The target is a cupin domain from Actinomycetota.

Target sequence: MTEILDLSRTYLHLNESGAEQLPVDDQFWERVISGALPLPGWLVAVFEFPEADDGEQGDSEMHPLGDEVHLCLSGAMSAVLEYDTGTKVIDFAAGEACQVPRGTWHRLVARQPSRIVSFTFGTGTEHRAAG

Starting minibinder sequence: RRRLTYDDREIMAFLDALADRLERALRRGDDDDVDDLTPEEAEILAEIAKNAHELNYQNNRRLIRVLRLLHKLRERRRRRR

The predicted pose of the binder on its target:
């Protein structure tokens, strides 16, 4: 059956045989984190940046077992990549995508109101405060 | 219609403060009680988590970090039993 989805409210989990719909309206993240909802494949989601980031530091993430891709649907985005030797900033805008290799600490920053589609292979994801 | 009763800045301040406190508890190893949340903190966090789809990206990431920190603290307590 063909369906229309709002990917900001219902994520997709891509596995070998298709896509599973995952509503984001119960304790979704708690279930993912505890393992009650296993996600061995790719998670596809839309995220909003309703305003430019105002210079506050955001948290950084690292996906040890898979890459992450962010497609900018609208606006202007930056990926801040954090290495032992320093940071690198990669700008991307509507129609462009940023691929973050596995094992790379990073955060996403909006330079103006933006929307993205994220494709995350998130098994083993770690978080830390930026900076 | 937005179900969250807190604005983005209020959510940010709450999640940042909670994450800092939980992270300090993990580093010390002396505050490993499952009830690290006050009843008020638990109620607010539950409202935020139940309506995660309304969060902006940065607050979504803050929520995930808080939930991971809580999970680690709760797993540490479970292993010590």

Every structure and binding outcome here comes from prediction, and none has been measured.

## Candidate 1

Arg3Glu/Tyr57Arg changes two binder residues. Arg3, in a loop, has no lasting target contact, while Tyr57, in helix 3, lies against target Phe47, Phe49 and Leu108 and shares a backbone hydrogen bond with target Glu48.

Predicted affinity falls, so the starting sequence remains the working design. Arg57 keeps the hydrophobic neighbours and forms salt bridges with target Glu61 and Glu68, but the backbone bond disappears. The bridges may not repay the cost of putting a charge among nonpolar groups, though the two substitutions are not separated.

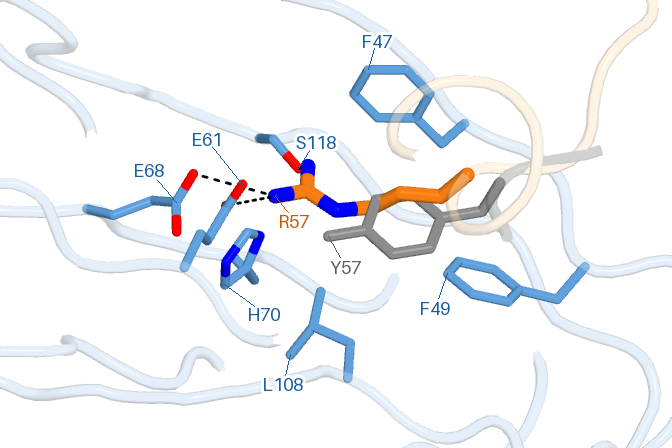
Tyr57Arg, with the old side chain in gray, the new one in orange, and target residues including Phe47, Phe49, Glu61 and Glu68 in blue. In every panel, a dashed line is a polar contact in that particular model; the description keeps to bonds found in a majority of the models.

## Candidate 2

Arg65Tyr replaces a helix 3 arginine that forms a salt bridge with target Asp59 and touches His127 and Ala129.

Computed binding is about the same, and the substitution is not kept. Tyr65 rests on target Thr125, Glu126 and His127, and the binder shifts. New packing on target Trp29 may offset the lost salt bridge and hydrogen bonds.

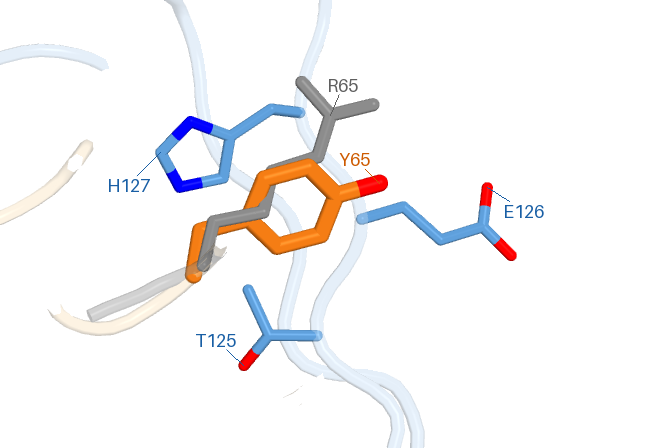
Arg65Tyr near target Thr125, Glu126 and His127, with the old binder laid onto the new pose.

## Candidate 3

Arg61Tyr/Arg62Val/Arg68Gly replaces three helix 3 arginines. Arg61 pairs with target Glu61, Arg62 grazes target Asp59, and Arg68 lies along target Ile33, Thr125 and His127, hydrogen bonding to the histidine.

Predicted affinity falls sharply, and the binder cannot be placed reliably. Losing positive charge beside acidic target residues could contribute, as could glycine's tendency to loosen a helix.

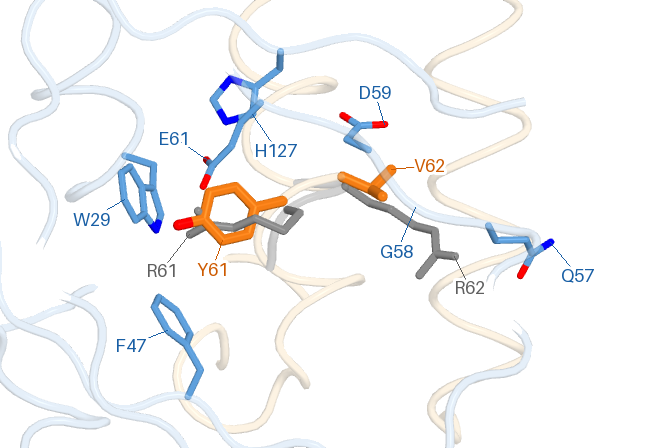
Arg61Tyr and Arg62Val, with target residues including Asp59, Glu61 and His127.

## Candidate 4

Met12Tyr/Tyr57Ile/Arg68Ser alters a helix 1 methionine with no regular partner, the tyrosine on the target's Phe47 patch, and the arginine beside target His127.

Computed binding holds roughly level, leaving the working design unchanged. Ile57 contacts target Phe47, Phe49, Leu108 and Ile116, Tyr12 reaches target Gln57, and Ser68 only brushes target Ile33. A branched hydrophobic side chain seems able to cover the patch, at least in this combination.

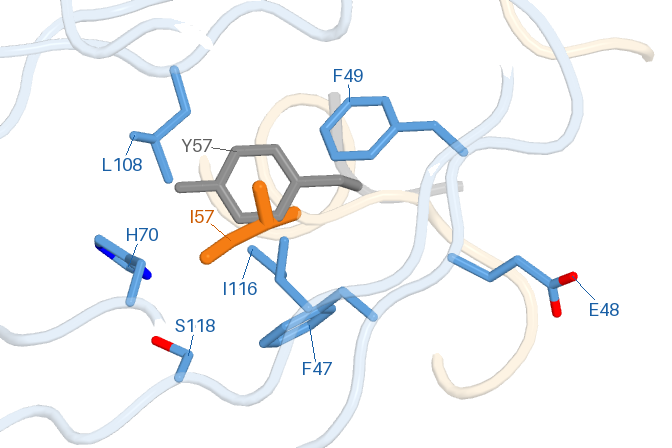
Tyr57Ile among target residues including Phe47, Phe49, Leu108 and Ile116.

## Candidate 5

Tyr57Lys/Leu67Tyr changes the same tyrosine together with a helix 3 leucine that sits against target Trp29, Glu30 and Ile33.

Computed binding goes down steeply, with no dependable model of the complex. Lysine's charge probably suits the hydrophobic patch poorly, but the bulkier residue at binder position 67 may share the blame.

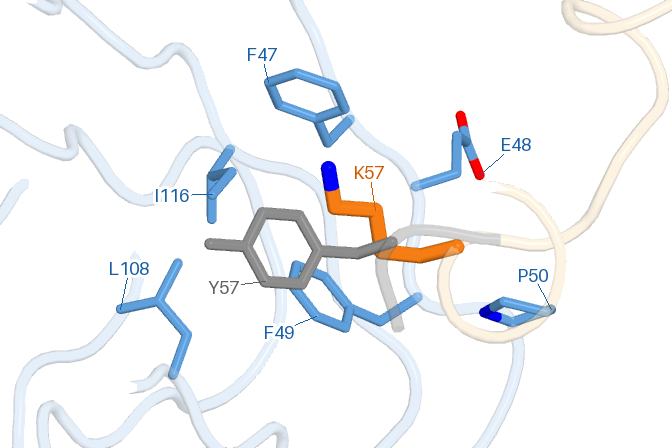
Tyr57Lys, with target residues including Phe47, Phe49 and Leu108.

## Candidate 6

His53Asp acts on helix 2, where the binder's histidine touches target Arg9 and hydrogen bonds to it.

Predicted affinity rises, and this becomes the working design. Binder Asp53 forms a salt bridge with target Arg9 and also contacts Val24. Because the substitution stands alone, the gain belongs to it, most likely through the pairing of opposite charges.

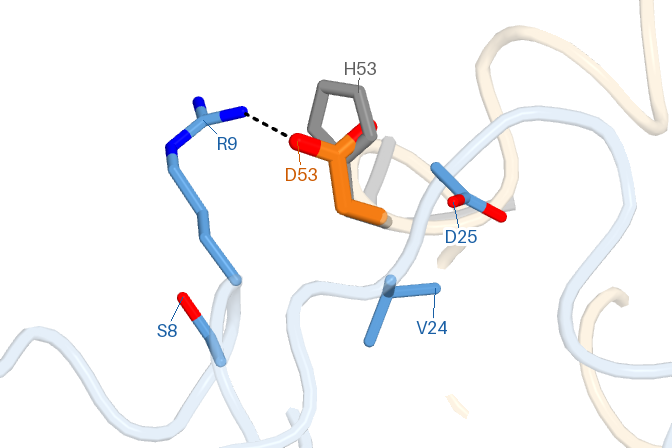
His53Asp beside target Ser8, Arg9, Val24 and Asp25.

## Candidate 7

Gln58His replaces a helix 3 glutamine that hydrogen bonds to the target's own Asp53 and to the backbone of target Leu108.

There is little change in computed binding, and the glutamine stays. His58 keeps the bond to target Asp53 and touches Gln57 and Gly58, but loses the Leu108 bond. The binder shifts, gaining some contacts and shedding others in what appears to be an even trade.

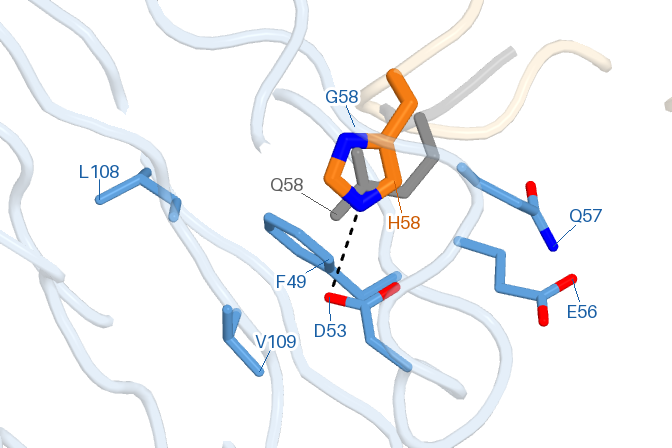
Gln58His, with target residues including Asp53, Gln57, Gly58 and Leu108.

## Candidate 8

Arg3His/Tyr57Phe replaces a binder arginine that now lies near the like charge of target Arg9, and removes the hydroxyl from the ring resting on target Phe47, Phe49 and Leu108.

Computed binding goes down. Phe57 retains the tyrosine's packing and backbone hydrogen bond, and His3 has no lasting partner, so the contacts do not explain the drop.

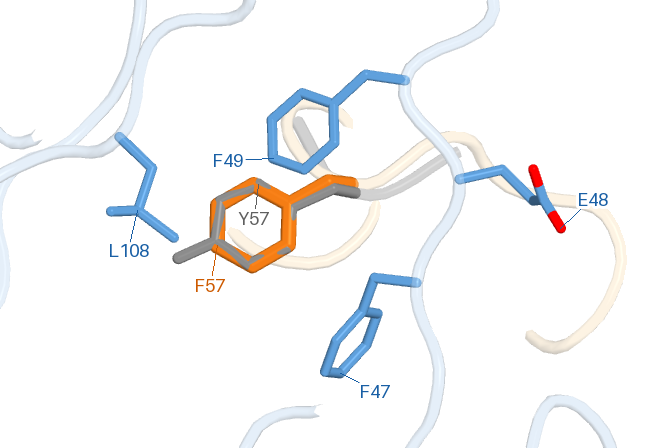
Tyr57Phe beside target Phe47, Glu48, Phe49 and Leu108.

## Candidate 9

Asn60Trp puts tryptophan in place of a helix 3 asparagine that touches target Phe47.

The fall in predicted affinity is large, and no trustworthy placement emerges. Although an aromatic neighbour might seem to invite another ring, there is probably too little room for one this big.

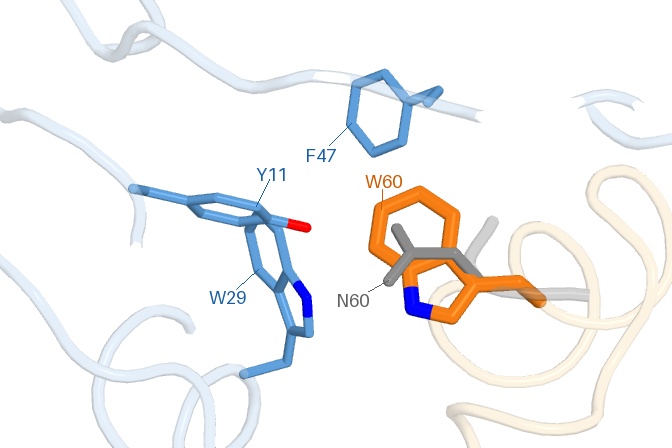
Asn60Trp with target Tyr11, Trp29 and Phe47.

## Candidate 10

Asp53His/Arg61Lys/Ile64Val changes the binder's salt-bridge partners for target Arg9 and Glu61, plus a helix 3 isoleucine touching target Trp29 and His127.

Predicted affinity stays about level, and nothing is carried forward. His53 again hydrogen bonds to target Arg9, Lys61 preserves the bridge to target Glu61, and Val64 touches only target Trp29. This suggests that either positive side chain can serve at binder position 61.

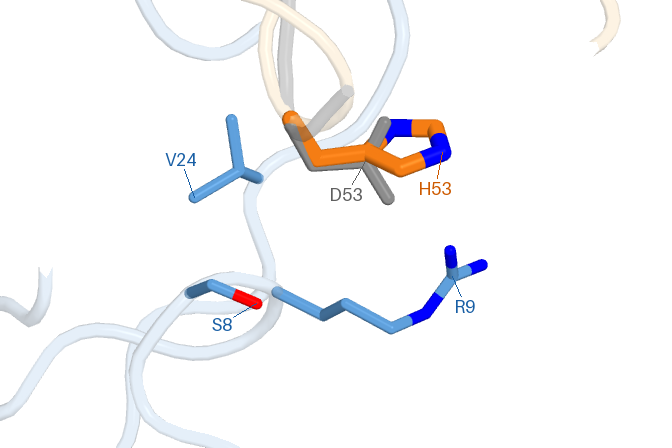
Asp53His beside target Ser8, Arg9 and Val24.

## Candidate 11

Arg3Lys/Tyr57Gln keeps a positive charge at the loop position near target Arg9 and swaps the ring on the target's hydrophobic patch for an amide.

Computed binding goes down a long way, leaving the binder's position uncertain. The loss of nonpolar surface at binder position 57 is the likelier cause, although it is not tested alone.

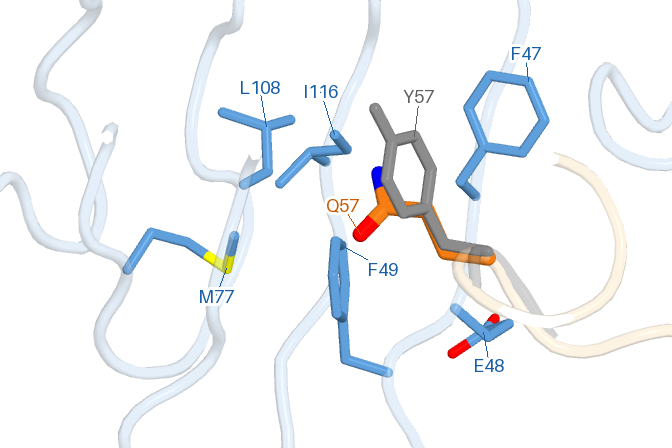
Tyr57Gln laid onto the earlier design's pose, with target residues including Phe47, Phe49 and Leu108.

## Candidate 12

Gln58Ile/Asn60Trp replaces the glutamine bonded to target Asp53 and Leu108 and the asparagine against target Phe47.

Predicted affinity falls heavily, and the complex cannot be modelled with confidence. Trp60 had this effect by itself, so it may be enough to explain the result. Ile58, whose side chain cannot hydrogen bond, offers no rescue.

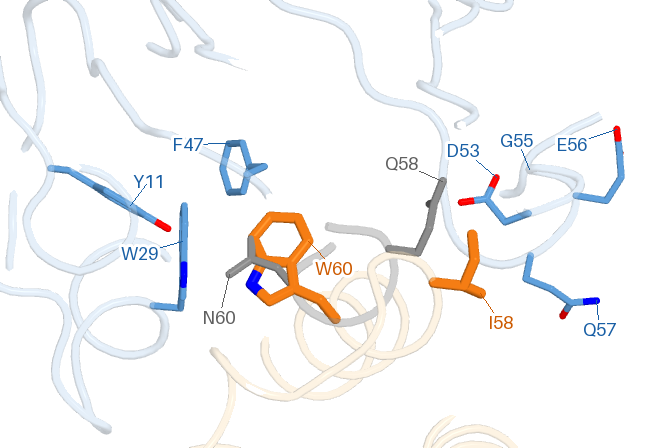
Gln58Ile and Asn60Trp, with target residues including Trp29, Phe47 and Asp53.

## Candidate 13

Tyr57Arg now comes alone, replacing the ring that meets target Phe47, Phe49 and Leu108.

Computed binding goes down sharply, with no reliable arrangement of the two proteins. This time the loss belongs to one substitution, which strengthens the inference that the patch disfavors a charged side chain.

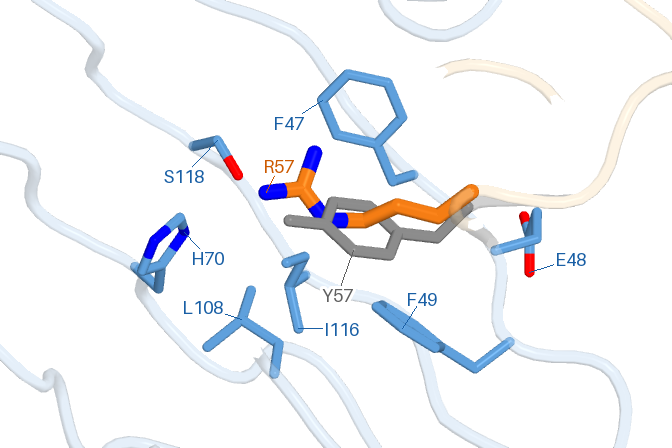
Tyr57Arg among target residues including Phe47, Phe49, His70 and Leu108.

## Candidate 14

Arg61Met/Arg65Ile/Leu67Ile changes the arginines paired with target Glu61 and Asp59, and the leucine on target Trp29, Glu30 and Ile33.

Predicted affinity falls a great deal. Met61 touches target Phe47, Ile65 touches target Asp59 and His127, and Ile67 keeps the leucine's partners. Both salt bridges are gone, and nonpolar packing seems a poor replacement on this acidic surface.

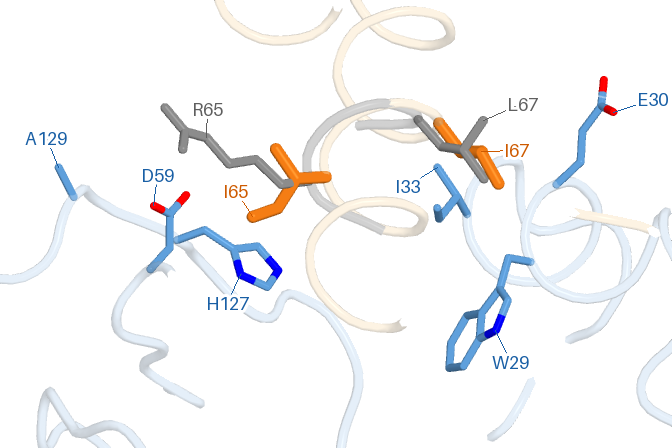
Leu67Ile and Arg65Ile, with target residues including Trp29, Ile33, Asp59 and His127.

## Candidate 15

Arg9Asp/Tyr57Leu/Leu67Ala alters the binder's Arg9, which skims target Glu51 from helix 1, along with the tyrosine on target Phe47 and the leucine on target Trp29.

Computed binding goes down greatly, and the model gives no dependable contacts. Shrinking two packing residues while adding an acid near a target glutamate could explain this, but the effects cannot be separated.

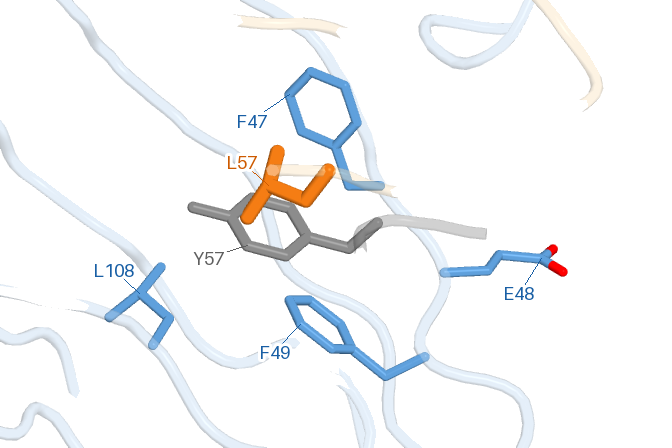
Tyr57Leu beside target Phe47, Glu48, Phe49 and Leu108.

## Candidate 16

Asp53His/Gln58His/Ile64Gln replaces the aspartate paired with target Arg9, the glutamine bonded to target Asp53 and Leu108, and the isoleucine on target Trp29 and His127.

Predicted affinity rises, and all three substitutions enter the working design. His53 hydrogen bonds to target Arg9 and touches Val24, His58 bonds to target Asp53 while leaning on Phe49, and Gln64 rests on target Trp29. The added ring contact may help, but Gln58His alone made little difference, so the gain seems to depend on its companions.

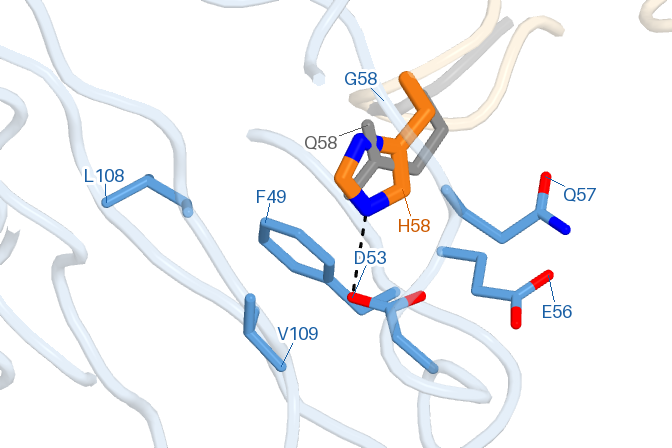
Gln58His, with target residues including Phe49, Asp53 and Leu108.

## Candidate 17

Ala52Phe enlarges a helix 2 residue that makes only glancing contact with target Val24 and Trp29.

Computed binding goes down steeply. Phe52 reaches target Tyr11, Val24, Phe28 and Trp29, yet binder His53 loses its hydrogen bond to target Arg9. The ring may wedge helix 2 out of position, a reminder that added contacts need not mean a better fit.

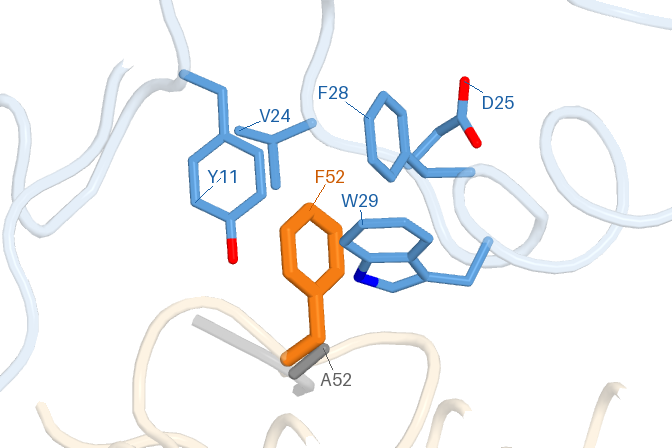
Ala52Phe among target Tyr11, Val24, Asp25, Phe28 and Trp29.

## Candidate 18

Lys50Asn/Ala52Ser changes a helix 2 lysine lying against target Asp26 and the alanine near target Val24 and Trp29.

Computed binding goes up, and the pair joins the working design. Asn50 keeps the contact with target Asp26 and hydrogen bonds to the backbone of Gln27, while Ser52 touches as lightly as alanine did. Binder His53 and Asn60 gain hydrogen bonds to the target's Val24 backbone and Trp29, respectively. These bonds plausibly seat the binder better, though neither substitution can claim sole credit.

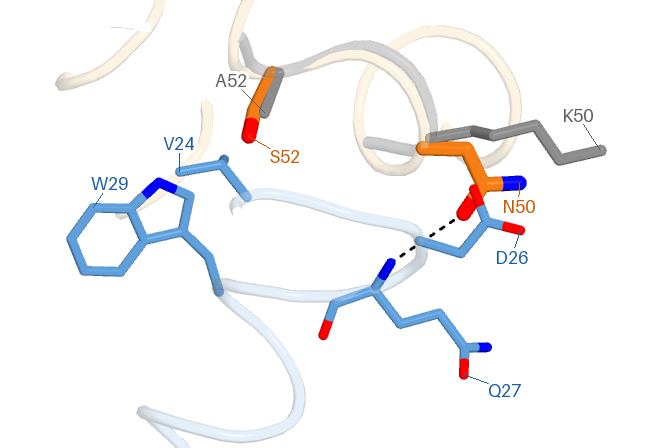
Lys50Asn and Ala52Ser beside target Val24, Asp26, Gln27 and Trp29.

## Candidate 19

Asp31Val/Arg61Lys/Arg68Thr alters a loop aspartate with no regular target contact, the arginine paired with target Glu61, and the arginine spanning target Ile33, Thr125 and His127.

Predicted affinity is essentially unchanged, so the substitutions are dropped. Val31 finds no partner, Lys61 maintains the salt bridge, and Thr68 touches only target His127. Charge again appears to matter more than exact shape at binder position 61.

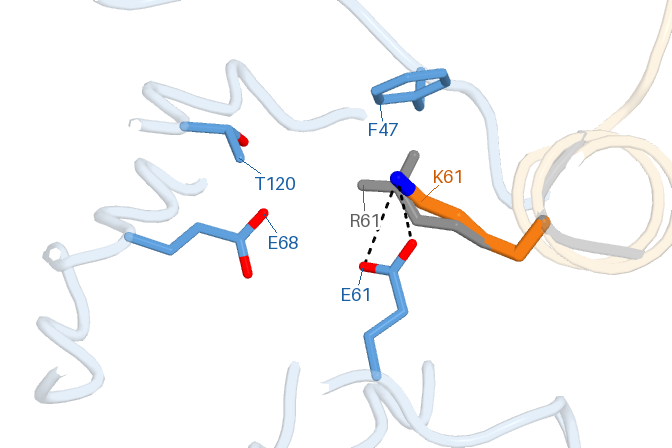
Arg61Lys with target Phe47, Glu61, Glu68 and Thr120.

## What the predictions favor

The best design is candidate 18, with predicted affinity far above the start and a confidently modelled interface. It carries Lys50Asn/Ala52Ser/Gln58His/Ile64Gln, position 53 having returned to histidine.

Final sequence: RRRLTYDDREIMAFLDALADRLERALRRGDDDDVDDLTPEEAEILAEIANNSHELNYHNNRRLQRVLRLLHKLRERRRRRR

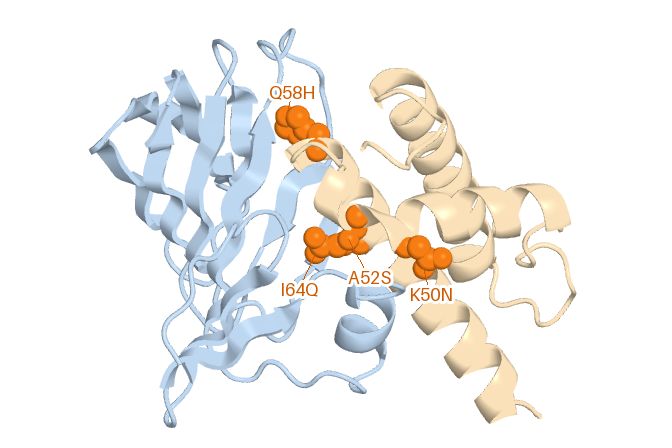
The whole final complex, with the target in pale blue, the binder in pale orange, and side chains that differ from the start as orange spheres.

The predictions favor tyrosine at binder position 57, covering target Phe47, Phe49, Leu108 and Ile116. Isoleucine is tolerated in one combination, but hydrophobicity is no guarantee, since candidates carrying phenylalanine or leucine alongside other changes lose computed binding. Next to it, binder His58 offers both a ring for target Phe49 and a hydrogen bond for target Asp53.

Further along helix 3, the models favor arginine or lysine at position 61, facing target Glu61. The best design also keeps Gln64 and Leu67 against target Trp29, and His71 against target Ile33 and Ser34. Binder positions 64, 65 and 68 accept some variation. Every candidate that changes Leu67 fares much worse in prediction, though none changes it alone.

On helix 2, the favored residues are polar: asparagine at 50 for the backbone of target Gln27, a small residue such as serine at 52, and histidine or aspartate at 53 for target Arg9. The predictions argue against large aromatic side chains at binder positions 52 and 60, against arginine, lysine or glutamine at 57, and against giving up the salt bridges at 61 and 65 together.